Mutating a minibinder against a DUF1579 protein

The starting design is a 65-residue helical minibinder that lies across the strands and adjoining loops of a DUF1579 domain-containing protein from an Acidobacteriota bacterium. Every structure and binding outcome here is computed, not measured.

Target sequence: MNSTRARICRFLCLILVLGVCTQGSGQQDTANAPLRLLDHLAGKWAMTGTLGGKPTTHDVEAEWILNREYLHLHEVSRKKKANGAPVYEAIVFIGWDPKAQQFACLWLDSTEAWDFTAHGIMRGKPIGTSIPLVFTVSPSEAFHTTFIYQENNKTWRLLIEDVTNGKSNRFADVRLTPLL

Starting binder: MVDGLSDSLRAKMKRYFVAKARGDDAGARAVLRLMTPQARYFLLQLVDPDEIEDEDDPDYPIVRR

Here is the predicted structure of the unmutated complex.
Amino acid sequence: MNSTRARICRFLCLILVLGVCTQGSGQQDTANAPLRLLDHLAGKWAMTGTLGGKPTTHDVEAEWILNREYLHLHEVSRKKKANGAPVYEAIVFIGWDPKAQQFACLWLDSTEAWDFTAHGIMRGKPIGTSIPLVFTVSPSEAFHTTFIYQENNKTWRLLIEDVTNGKSNRFADVRLTPLL
Amino acid sequence: MVDGLSDSLRAKMKRYFVAKARGDDAGARAVLRLMTPQARYFLLQLVDPDEIEDEDDPDYPIVRR
Repeated sequence: MNSTRARICRFLCLILVLGVCTQGSGQQDTANAPLRLLDHLAGKWAMTGTLGGKPTTHDVEAEWILNREYLHLHEVSRKKKANGAPVYEAIVFIGWDPKAQQFACLWLDSTEAWDFTAHGIMRGKPIGTSIPLVFTVSPSEAFHTTFIYQENNKTWRLLIEDVTNGKSNRFADVRLTPLL
Repeated sequence: MVDGLSDSLRAKMKRYFVAKARGDDAGARAVLRLMTPQARYFLLQLVDPDEIEDEDDPDYPIVRR
């Protein structure tokens, strides 16, 4: 005997359906954007520029591994030791942490640090077309490693800045250009 | 725009050399862990006598002297 309540319930259900549709679209786009940015880094690259003011050339090959959960980079200096081994080699893992909404990076290299602790994991939130990775030294000092995608020519810039007491010093400025 | 080494990084490099001179390998490694991978690479190139035997690298001309 009360058709008014039945009509109100149907009206509320219609409102809920519209709200659900709009929410779903936005969440999917946000969830995929960091992975799409990392996907632009996949490929073979020549890394050229300066490191501590010295000219540097490395070769980089980046590929998705472990069911596309991590981007794996293999970086090798073109400069060799007297015995023919590269003077620098790195194996780098970059992933997206969806719970923390940030990139995470483990950088293993031939510099004898042997740091297997969580302290060595760099993290950062996306900024535009950039992958920022922060290495905290102390409350007053951090290194900022930033991969910056250049959409117009499909290259990357890698900057490393030493930020101490709010003052920034550019330690490295290198380009990644395709090797084909 | 400022390039090269900060005062903080230069101080870490000095600490590294002091530790190595004392035979304190653990102390030297602790200093390396206060640096990004690329900064460690730069530092170790300065002390490694096994660098490229040929100064004329065709891919990377070296300005000397």

The binder's third helix supplies much of the interface, meeting target L51, Y88, W107, D109 and F171. Its second helix reaches the target loop around A113, while its first helix and the preceding loop sit by target E141, D162 and F171. Each mutant is made from the incumbent, the best design so far.

How should S8A/Q38G/L46M rank against the start? Binder S8 hydrogen-bonds to target E141, Q38 rests on target L51 and I160, and L46 grazes target K54.

It ranks higher in predicted binding and becomes the incumbent. A8 and G38 make little contact, while M46 settles against target L51 and K54, and binder Y41 gains a hydrogen bond to target T56. Removing a polar side chain from a hydrophobic patch may help the third helix seat, though no mutation can take sole credit.

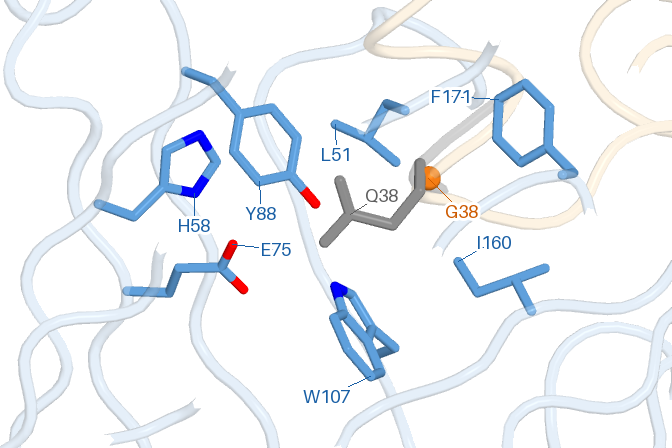
Q38G, with the old side chain gray, the new residue orange, and target residues including L51, W107 and I160 blue. Dashes in these pictures mark polar contacts in a single prediction; the discussion ignores those that don't recur across predictions.

Is binding lost with D3T/A8D/G38L? All three binder residues make only light contact: D3 with target G52 and G53, A8 around target E141, and G38 with target L51, I160 and F171.

Yes, predicted binding declines. D8 sits near the like charge of target E141. L38 nestles among target L51, Y88, W107 and I160, but binder Y41 loses its hydrogen bonds. Repulsion or crowding may outweigh the added packing.

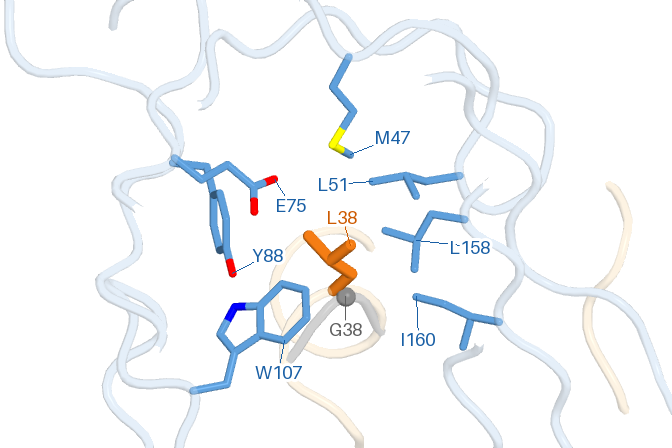
G38L among target L51, Y88, W107 and I160.

Does L9A/R40S enhance binding? In the binder's first helix, L9 lies on target F143 and F171. In the third, R40 forms a salt bridge with target D109 and a hydrogen bond with target T111.

No, it sharply reduces predicted binding, and the binder cannot be placed reliably. Both shorter side chains probably fail to reach their former partners.

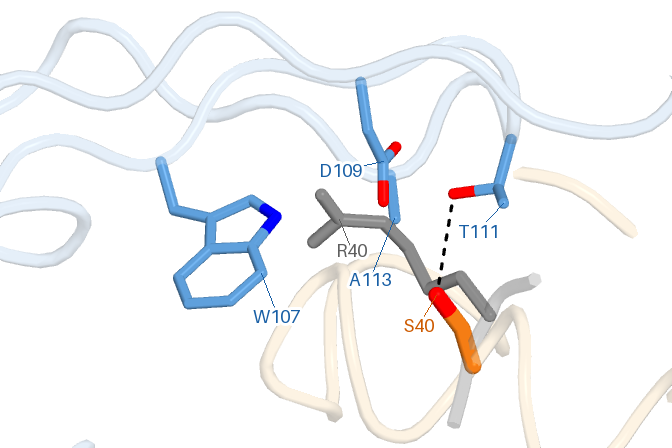
R40S near target D109, T111 and A113.

Is L5S/R29W/R40E beneficial, detrimental or neutral? Binder L5, in the opening loop, touches target F171. R29, in the second helix, hydrogen-bonds to the backbone of target E112, and R40 pairs with target D109.

It is predicted to be strongly detrimental, with no dependable pose to inspect. Glutamate at position 40 would face an acidic partner, so repulsion is one plausible cause.

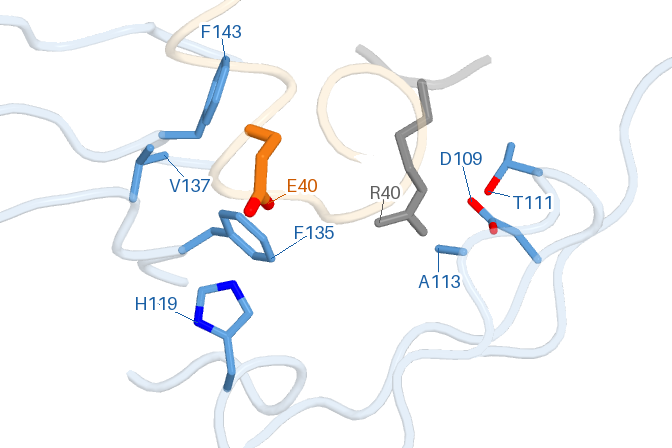
R40E, laid onto the incumbent's pose, near target D109, T111 and A113.

Would K12L/T36E/Y41D improve, impair or maintain binding? Binder K12 forms a salt bridge with target E141, and loop residue T36 lies against target F135 and F143. Y41 contacts target L51 and Y88 and hydrogen-bonds to target T56 and H58.

It is expected to impair binding severely. The pose is uncertain, but losing a charge pair and an aromatic ring while placing acids against hydrophobic surfaces is probably costly.

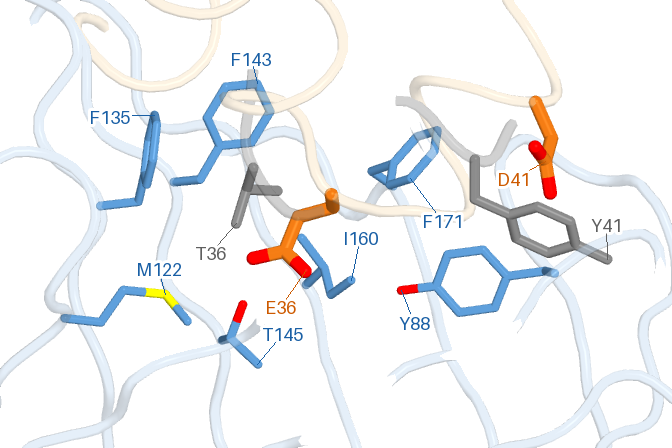
Y41D and T36E, laid onto the incumbent's pose, with target Y88, F135 and F143.

With S6N/R40M, would the complex be more or less stable? Binder S6, in the opening loop, hydrogen-bonds to target D162, while R40 engages target D109, T111 and A113.

The prediction is much less stable. The pose shifts, N6 bonds to target N169 instead, and M40 finds no lasting partner. Every mutant replacing R40 has fared badly, suggesting that its charge matters, although it never changes alone.

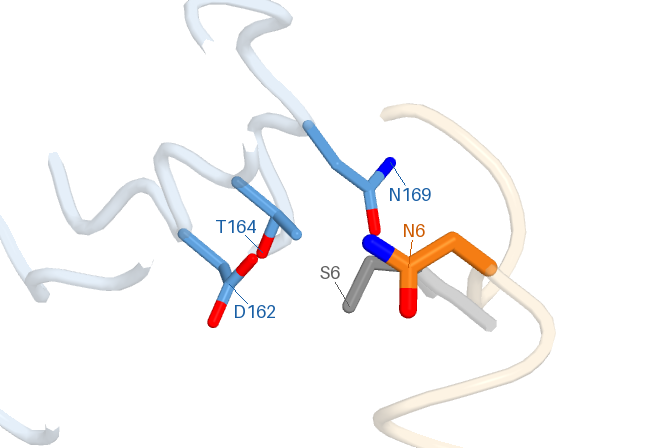
S6N beside target D162, T164 and N169.

Where should F42W/M46F rank against the incumbent? Both binder residues sit in the third helix against target L51 and K54, and F42 also meets target G52 and F171.

It ranks lower in predicted binding. W42 adds a hydrogen bond to the backbone of target G52, but F46 loses target L51, and binder E51 loses its salt bridge to target K54. Flexible methionine may fit this edge better than a rigid ring.

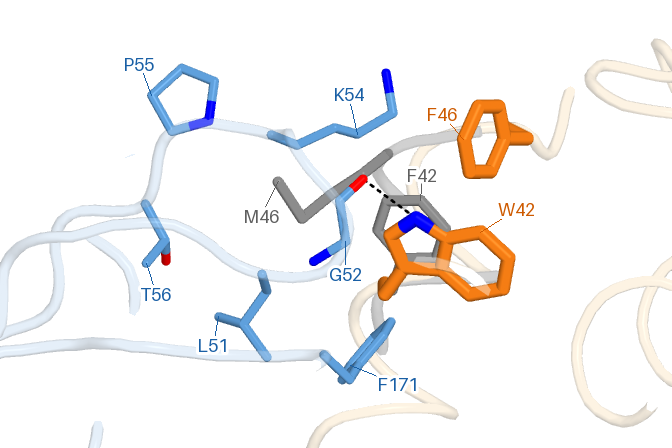
F42W and M46F with target L51, G52, K54 and F171.

Does K12Y/T36V cost any binding? Binder K12 pairs with target E141, and T36, just before the third helix, rests on target F135 and F143.

Yes, predicted binding falls steeply. Y12 hydrogen-bonds to target E141, and V36 adds contact with target M122, but binder L5, R29 and Y41 each lose an interaction. The missing lysine charge or threonine hydroxyl may be responsible, though the contacts do not fully explain so large a drop.

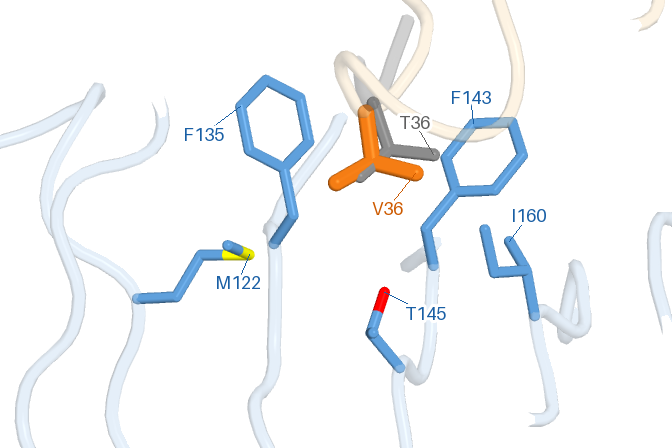
T36V against target M122, F135 and F143.

Does M35L/Q45Y strengthen binding? Binder M35, in a loop, only brushes target F135 and F143, while Q45, in the third helix, lies on target V87.

Yes, predicted binding improves, and this mutant becomes the incumbent. L35 sits more firmly on target F143, and Y45 keeps the contact with target V87. Better hydrophobic fit at either site may offset binder Y41's lost hydrogen bond to target H58.

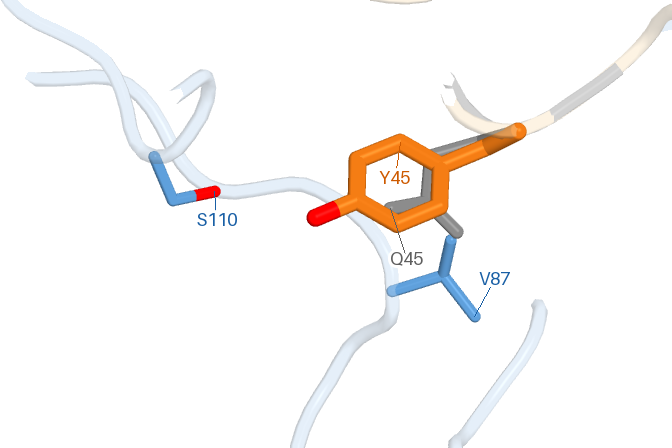
Q45Y beside target V87 and S110.

Which label suits E51D/E53F: beneficial, detrimental or neutral? Both lie in the loop after the binder's third helix, where E51 pairs with target K54 and E53 has no persistent target contact.

Beneficial, by prediction, so both mutations are carried forward. D51 keeps the salt bridge, binder V47 now touches target K54, and F53 finds no regular partner. The shorter acid may draw the loop closer, but the contacts offer little explanation.

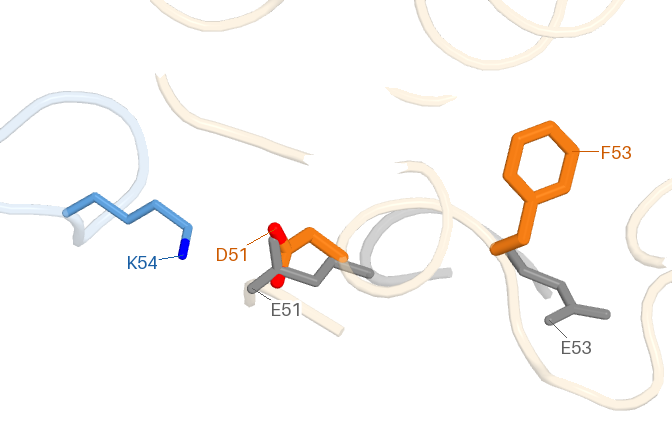
E51D and E53F with target K54.

Is S6Q/L32F likely to improve, impair or maintain binding? Binder S6 hydrogen-bonds to target D162, and L32, in the second helix, skims target T111 and E112.

It is predicted to impair binding. Q6 trades target D162 for T164 and the K167 backbone, F32 adds no packing, and binder R33 loses its hydrogen bonds to the target backbone. As with asparagine earlier, a larger amide may fit position 6 less well than serine.

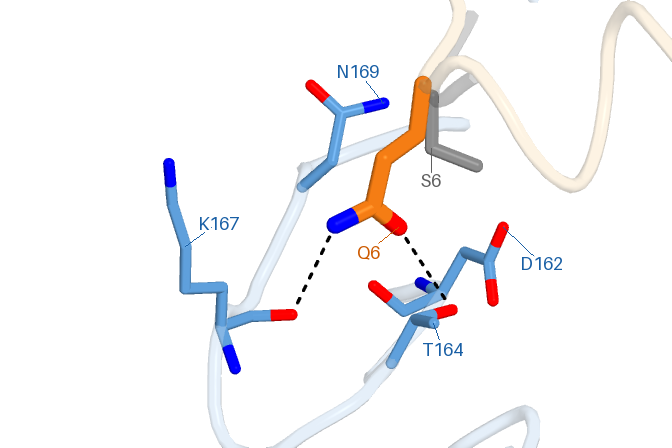
S6Q with target D162, T164, K167 and N169.

Would L9K/R29D make the complex more or less stable? Binder L9 covers target F143 and F171, while R29 bonds to the backbone of target E112 and leans on target W114.

The modelled complex is less stable. K9 forms salt bridges with target E141 and D162 but leaves F171, and D29 disengages. The new charge pairs apparently fail to repay the lost hydrophobic and loop contacts.

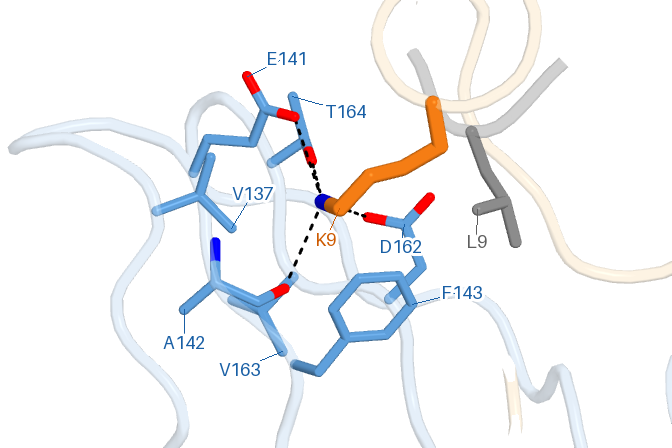
L9K among target E141, F143, D162 and T164.

How should R33M/M46W rank against the incumbent? Binder R33, in the second helix, hydrogen-bonds to the backbone of target A113 and W114, and M46 lies against target L51 and K54.

Its predicted binding ranks lower. M33 exchanges those bonds for packing against target A113 and D115. W46 reaches target K79 but leaves L51, and binder D51 loses its salt bridge. The echo of M46F suggests that a ring at position 46 disturbs the arrangement around target K54.

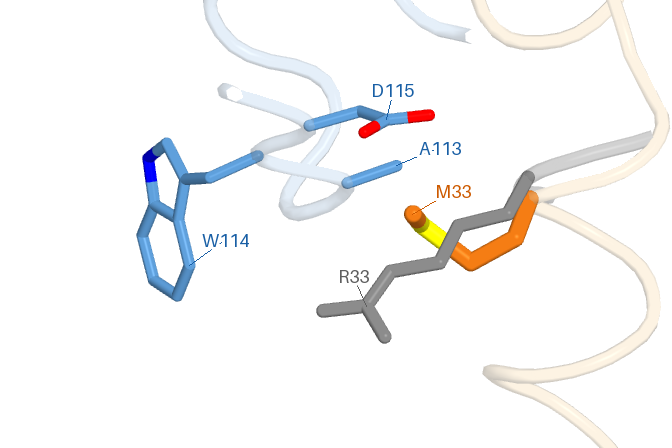
R33M beside target A113, W114 and D115.

Is binding lost with R33F/Y41H? Binder R33 bonds to the target backbone, while Y41 sits among target L51, H58 and Y88 and hydrogen-bonds to target T56.

No, predicted binding is roughly preserved, and the incumbent stays. F33 rests on target A113 and D115, and H41 retains target L51 and Y88. Ring packing may be enough here, making the lost hydrogen bonds dispensable, although the mutations could also offset each other.

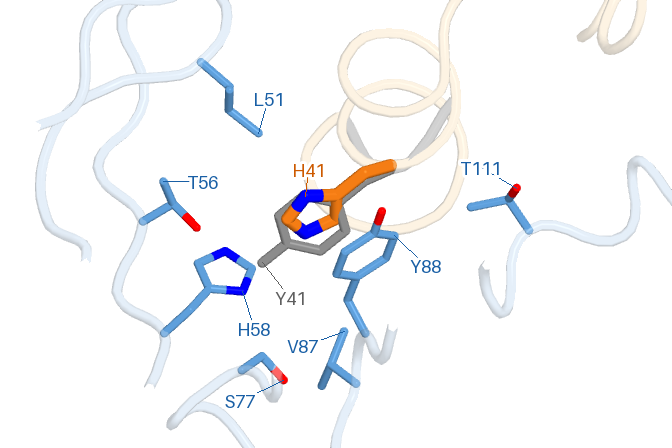
Y41H among target L51, T56, H58 and Y88.

Does L34M/A39Y enhance binding? Binder L34, in the second helix, touches target V137, and A39, in the third, sits on target F171.

No, it reduces predicted binding. M34 makes only glancing contact. Y39 adds target F143 and I160 and a hydrogen bond to the target's D162 backbone, but binder L9 loses target F171. The large ring may crowd its neighbors.

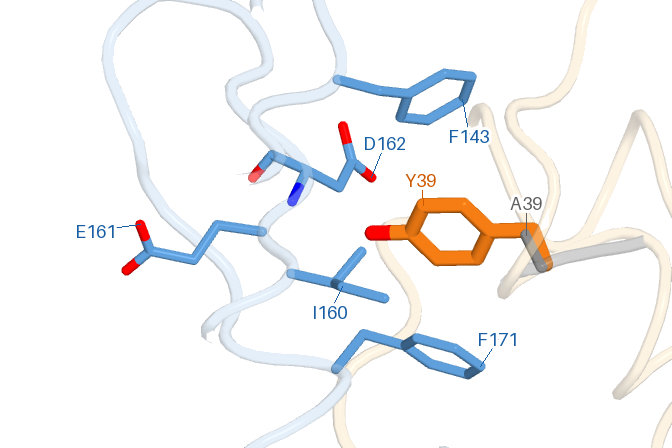
A39Y with target F143, I160, D162 and F171.

The best design overall carries S8A/M35L/Q38G/Q45Y/L46M/E51D/E53F. It is predicted to bind far better than the start, and its interface is modelled with confidence.

Final binder: MVDGLSDALRAKMKRYFVAKARGDDAGARAVLRLLTPGARYFLLYMVDPDDIFDEDDPDYPIVRR

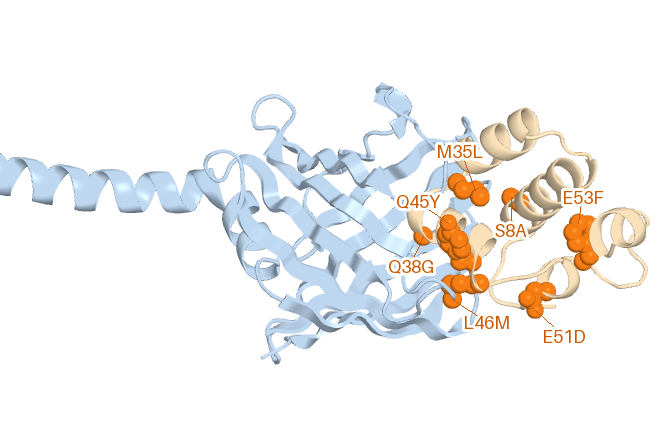
The final complex, with the target pale blue, the binder pale orange, and side chains that differ from the start as orange spheres.

Because the mutations come in groups, the lessons for single positions are inferences. The predictions favor close hydrophobic packing over the target's strands: binder L5, L9, A39 and F42 on target F171, L35 and T36 on target F143, and a ring at position 41 against target L51 and Y88. They favor small residues at binder positions 38 and 39, flexible methionine at 46, and tyrosine at 45, which in the final design touches target V87 and bonds to the target's S110 backbone.

Around that core, the predictions favor matched polar partners, above all binder R40 with target D109, along with K12 for target E141, S6 for target D162, R29 for the target's E112 backbone, and an acid at position 51 for target K54. Binder position 33 appears more tolerant. They disfavor acids facing target acids, charges on hydrophobic patches, and bulky residues at binder positions 38, 39 and 46 that gain contacts at their neighbors' expense.